Fitting a nanobody to a helical site on a DUF721 protein

This site on a DUF721 domain-containing protein from Bacteroidales mixes greasy and charged side chains on a mostly helical surface. A binder has to cover the nonpolar parts while making up for the water it strips from the polar ones.

The target sequence is: MDRFFSDGGAGDRTGNAGVTGPRQGSVRMARKEAVPMDVLVSQYIKEMKLVNGLNRQRIFEAWDVASGAGGYTVNKYLKNGVLYCSISSSVVRNQLSFQKTRILELMNDFLLKDALFVRDEGKTVFVKDVVLR

The starting nanobody is: EVQLVESGGGVVQPGGSLRLSCAASGFTISDYFLYWYRQAAGIERELIASITRAGRTEYVDSVKGRFTISRDNSENTMYLQMNSLRAEDTGLYYCAAAPPGSVLLPPDYWGQGTLVTVSS

In silico complex, binder last:
Amino acid sequence: MDRFFSDGGAGDRTGNAGVTGPRQGSVRMARKEAVPMDVLVSQYIKEMKLVNGLNRQRIFEAWDVASGAGGYTVNKYLKNGVLYCSISSSVVRNQLSFQKTRILELMNDFLLKDALFVRDEGKTVFVKDVVLR
Amino acid sequence: EVQLVESGGGVVQPGGSLRLSCAASGFTISDYFLYWYRQAAGIERELIASITRAGRTEYVDSVKGRFTISRDNSENTMYLQMNSLRAEDTGLYYCAAAPPGSVLLPPDYWGQGTLVTVSS
């Protein structure tokens, strides 16, 4: 899925141009089918927010599957590739801390194989650390 | 029959080195997460080192920098290189193996242990 930008009203010589880059630009249609730049940017932002939200949910699922500690995890959030997990039992938190590299490997394996997780081609590490609180 | 068999234990002076081996039979270690545990007299068995399928390692603080866990999937064997040994390293050393998806459960397979004694 490629990135979208530009279209729009003024400066339509590209029917081509803008559009294109070479492509195609946008090039193709009646005026009422043209989409203004601010609408295209808004649509792109909505799509990116949806993908990021879905990916975050897949990362949370990867945690539950890899750790087996979903029932002890009272809060999770993701920041800069680091998953922060609040664990309700100090005994379970200590056990998980000795298994952190195993959990990370299992999570990234899960995400690599997950049909719902949107990833850049060639990337194999999606969660770089887990912090247990 | 599935087995893990430790070897390489013995008596060594403080500051000395030993290399433990853990040979697996009845299964291939390549898909397994591997561990070394140790048990001193009167103490519960403790995890001291781990190695993932991809070769990532983790150690408890008391052995970090002195011990190195490694795996050789072609020989179906795991190792623990122990350097700068101290009297408190004395104990029975066990290897263990766990398949994916059992993080909070104990490992499925255990060896019988090899004794390491560090004394002058």

All structures and binding outcomes here are computed predictions, not measurements. Residues are numbered sequentially along each chain, without an antibody numbering scheme. Each mutant is made from, and compared with, the best design so far, called the working design.

The first change is T52->S in the binder's CDR2 loop. The threonine rests against target T101, R102 and E105, and hydrogen bonds to E105. The mutant ranks worse and cannot be placed reliably on the target. Serine keeps the hydroxyl, so the missing methyl group probably matters, either for packing or for aiming that bond.

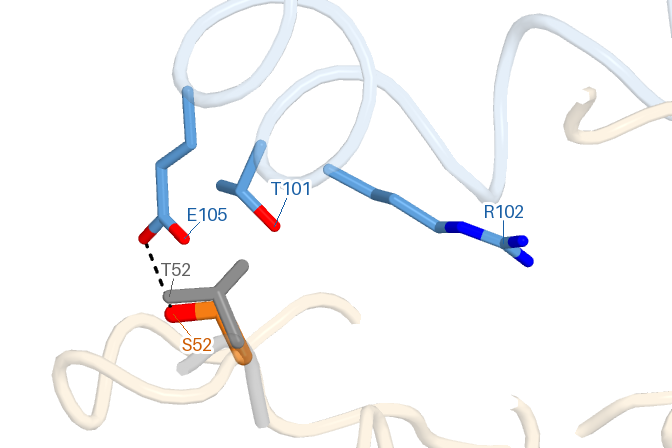
T52->S beside target T101, R102 and E105, with the old side chain gray, the new one orange and target residues blue. These views use one predicted model apiece and draw its polar contacts as dashes; some don't hold up in repeat predictions, and the text doesn't count them.

In CDR3, S102->T alters a serine that only grazes target R102. Computed binding goes down, and the modelled pose is uncertain. So faint a contact does not explain the loss.

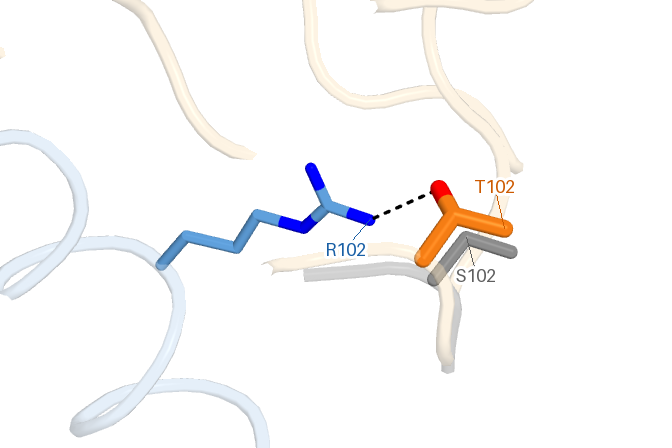
The binder's S102->T change, shown with target R102.

F33->H replaces a CDR1 phenylalanine that lies against target R102 and L106. This mutant is predicted to bind worse and has no dependable pose. Histidine's smaller, more polar ring is likely a poorer partner for leucine and the hydrocarbon stretch of arginine.

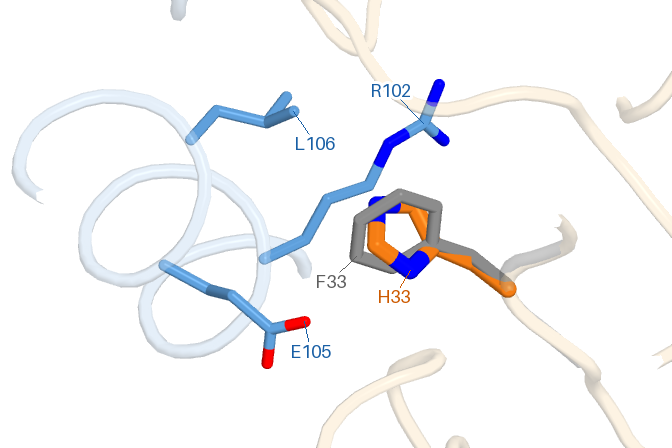
F33->H laid onto the working design's pose, with target R102, E105 and L106.

E58->Q removes the charge from a CDR2 residue that touches and hydrogen bonds to target T101. The mutant ranks better and becomes the working design. Glutamine keeps that bond, adds one to the backbone of target S97 and meets target F98. Elsewhere, binder V103 gains a backbone-to-backbone hydrogen bond with target S67. An amide can donate a hydrogen bond to a backbone carbonyl, as a carboxylate cannot, which may explain the gain.

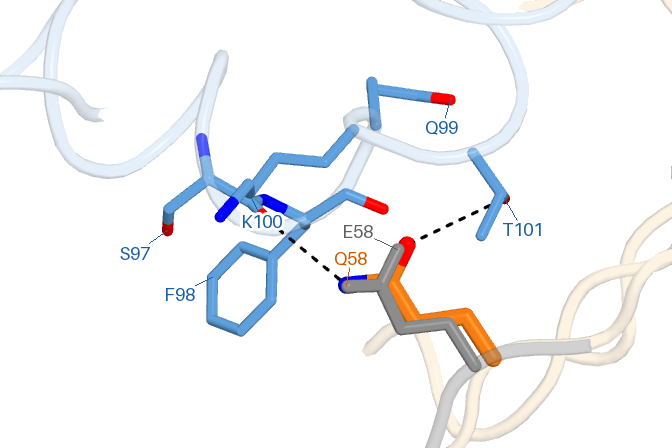
E58->Q alongside target residues S97 through T101.

F33->V puts a small branched side chain where the binder's ring covers target R102 and L106. Computed binding falls sharply, leaving no trustworthy pose. Valine is probably too short to span the same surface.

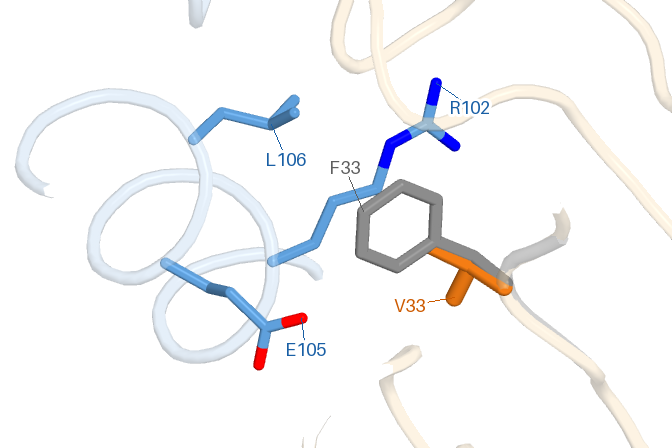
F33->V overlaid on the working design's pose, near target R102, E105 and L106.

S102->P changes a binder serine that now hydrogen bonds to the backbone of target S67. The ranking is about the same, so serine stays. Proline's backbone bonds to target R102, and binder V103 and L104 gain backbone-to-backbone bonds with target A66 and S67, respectively. However, binder R53 loses its salt bridge to target D109, and binder P99 its backbone bond to target R102. The gains and losses appear to cancel.

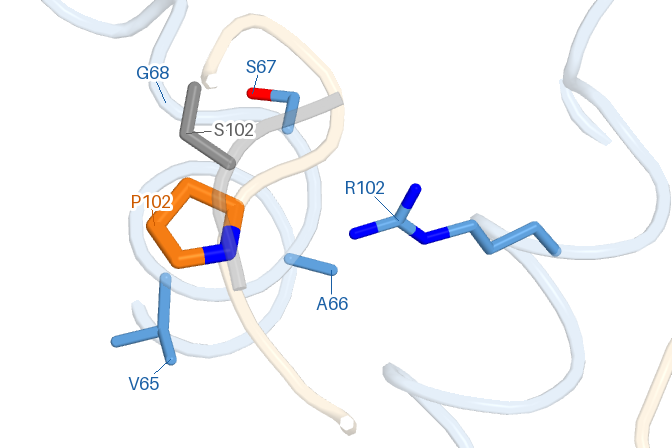
S102->P with target V65 through G68 and R102.

Q58->R replaces the binder glutamine that contacts target S97, F98 and T101. The mutant ranks far worse, and its placement is unreliable. Since neutral glutamine outranks both glutamate and arginine, shedding negative charge is unlikely to be the whole story. Arginine may be too long, or be repelled by nearby target K100.

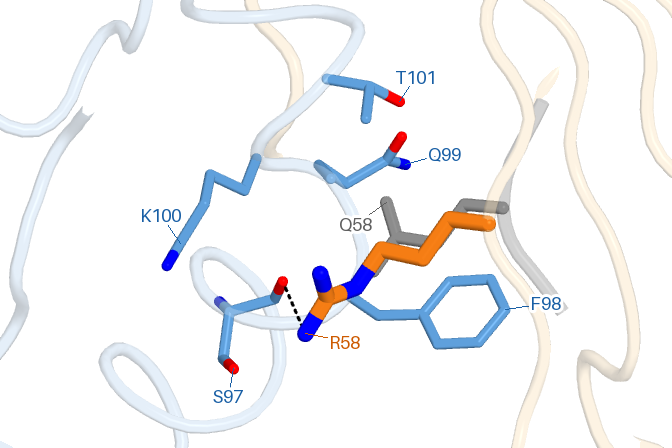
Q58->R beside the target stretch from S97 to T101.

In CDR3, L104->Q changes a leucine nestled among target A69, Y72, V92, Q95 and L96. Predicted binding is much worse, with no convincing pose. This patch is largely nonpolar, so an amide would probably give up its water and get little in return.

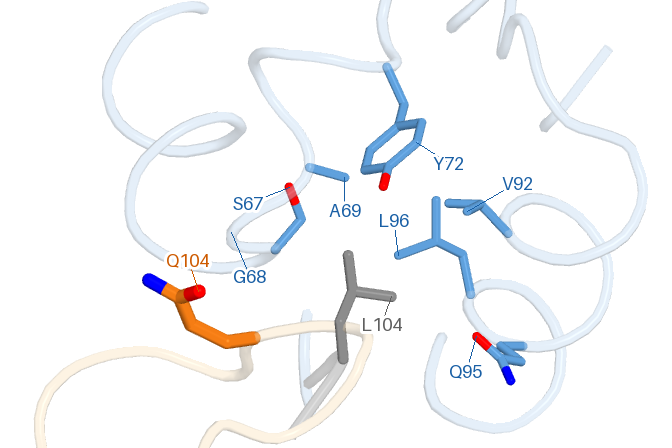
L104->Q among target A69, Y72, V92, Q95 and L96.

Next door, V103->R replaces a binder valine that sits against target S67, Q99, R102 and I103 and bonds to S67 through its backbone. Computed binding drops steeply, and no clear arrangement emerges. A long cation likely crowds this space, while also bringing like charge close to target R102.

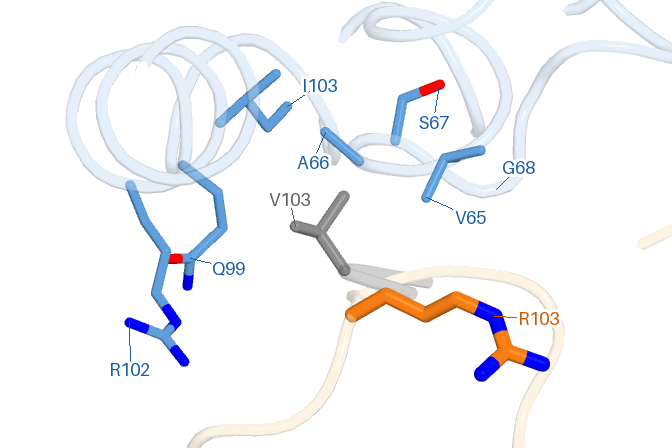
V103->R with target residues including S67, Q99, R102 and I103.

Y35->R alters the CDR1 tyrosine that hydrogen bonds to target Q99 and R102 and leans on Q99. The mutant is predicted to bind far worse and lacks a reliable pose. Tyrosine holds a hydroxyl on a rigid ring and can accept a hydrogen bond from target R102. An arginine side chain cannot, and would probably repel it.

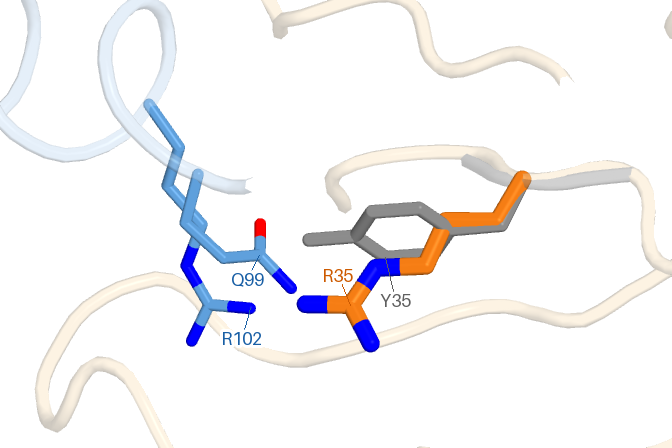
Y35->R laid onto the working design's pose, with target Q99 and R102.

A54->Y enlarges a CDR2 residue whose contact is a backbone hydrogen bond to target E105. Computed binding goes up, making this the working design, with Q58 retained. Tyrosine preserves the backbone bond, lies against target E105 and D109, and hydrogen bonds to D109. Binder R56 also comes to rest on target T101. The ring seems to reach surface that alanine leaves uncovered, with a hydroxyl suited to its acidity.

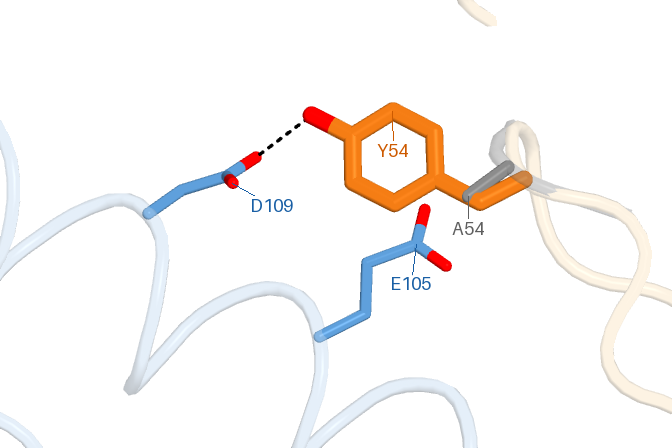
A54->Y next to target E105 and D109.

F33->I exchanges the binder ring on target R102 and L106 for an aliphatic side chain a little larger than valine. It ranks far worse, with no well-defined pose. Taken with the histidine and valine results, this suggests that the position needs a broad, flat, nonpolar face.

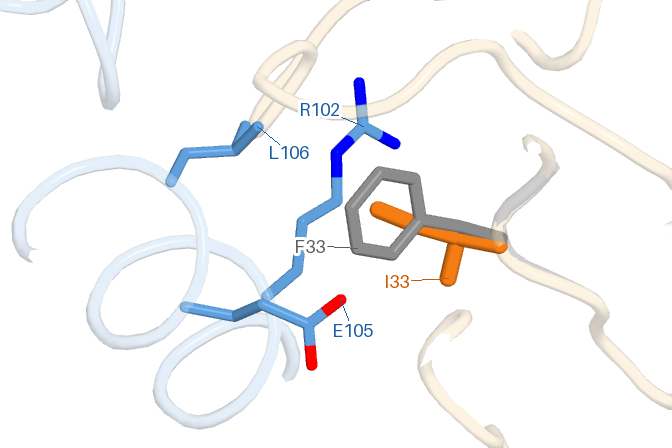
F33->I superimposed on the working design's pose, with target R102, E105 and L106.

R53->Y replaces a CDR2 arginine that forms salt bridges with target E105 and D109, and also meets E105 through packing and a backbone hydrogen bond. Predicted binding goes down a long way, and the pose becomes doubtful. Tyrosine suits the neighboring position, but here it removes the positive charge that probably anchors the loop to these acids.

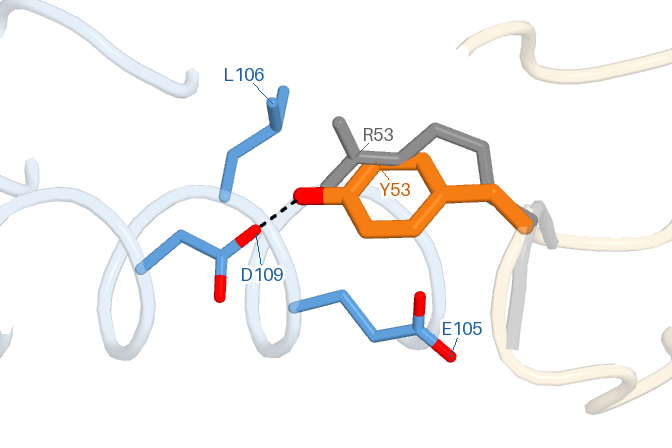
R53->Y with target E105, L106 and D109.

T52->R lengthens the binder residue that now touches target T101 and E105 and hydrogen bonds to the latter. The mutant ranks much worse and has no credible placement. Although an acid is close by, arginine may simply not fit. With serine also ranking lower, the position seems to favor threonine's particular size and shape.

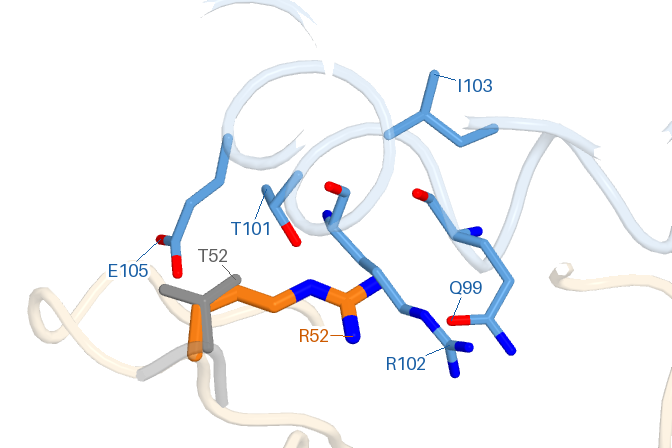
T52->R overlaid on the working design's pose, with target Q99, T101, R102, I103 and E105.

G101->Y adds a side chain to a CDR3 glycine whose backbone hydrogen bonds to target R102. The mutant is predicted to bind better and takes over as the working design, keeping Y54 and Q58. Tyrosine retains the backbone bond and covers target V65, A66 and L106, while binder F33 gains contact with target E105. Backbone bonds from binder S102 to target R102 and from binder V103 to target S67 are lost, but the added nonpolar packing apparently outweighs them.

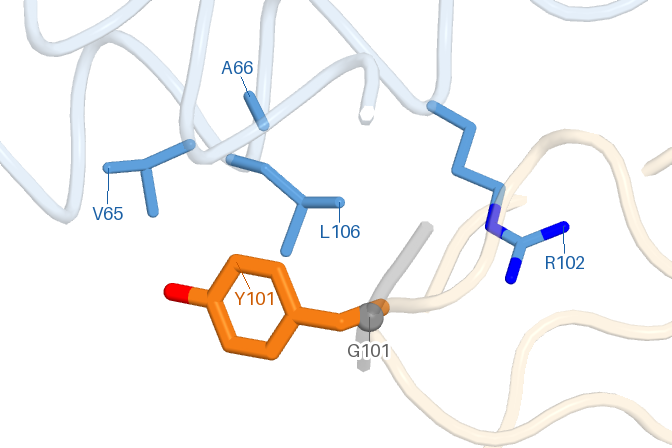
G101->Y beside target V65, A66, R102 and L106.

F33->I is made again in this new setting, where the binder's phenylalanine touches target R102, E105 and L106. Once more, computed binding drops sharply and the pose is unresolved. The extra packing from binder Y101 on target L106 does not seem to make the phenylalanine dispensable.

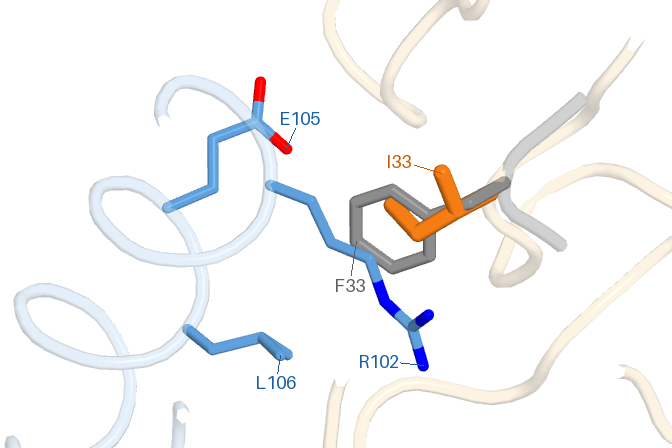
F33->I with target R102, E105 and L106.

The best design of the series carries A54->Y, E58->Q and G101->Y. It ranks far better than the start, and its interface is predicted with confidence.

Its sequence is: EVQLVESGGGVVQPGGSLRLSCAASGFTISDYFLYWYRQAAGIERELIASITRYGRTQYVDSVKGRFTISRDNSENTMYLQMNSLRAEDTGLYYCAAAPPYSVLLPPDYWGQGTLVTVSS

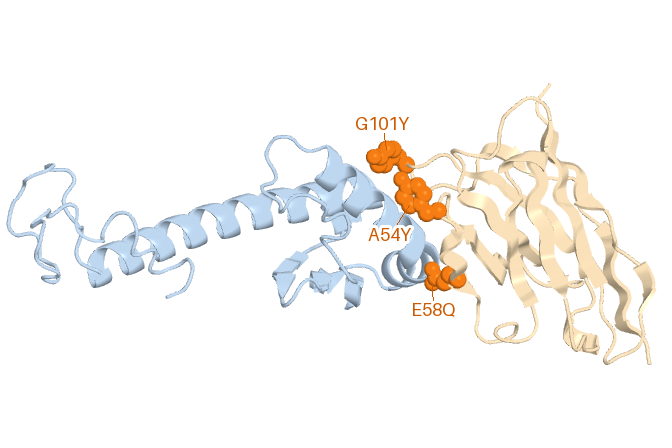
The whole final complex, with the target pale blue, the binder pale orange and side chains that differ from the start as orange spheres.

The predictions favor a binder that surrounds target R102 with packing and uncharged hydrogen bond partners. On the binder, that means a phenylalanine ring at 33, a tyrosine at 35 and the backbone of P99, P100 and Y101. The target's nonpolar surface is best served by an aromatic ring at binder 101, a compact valine at 103 and a leucine at 104, while framework L47 rests on target F98.

On the polar side, the predictions favor meeting target E105 and D109 with binder T52, R53 and Y54, which supply a small branched hydroxyl side chain, a positive charge and a ring that can donate a hydrogen bond. A neutral amide at binder 58 suits the backbone of target S97 and K100. The changes to avoid are shrinking or removing the ring at binder 33, trimming the threonine at 52, losing the charge at 53, putting threonine at 102, making 104 polar, and introducing arginine at 35, 52, 58 or 103. Each change that improves computed binding keeps that position's existing hydrogen bond when it is made, and reaches more of the target with a side chain of matching chemistry.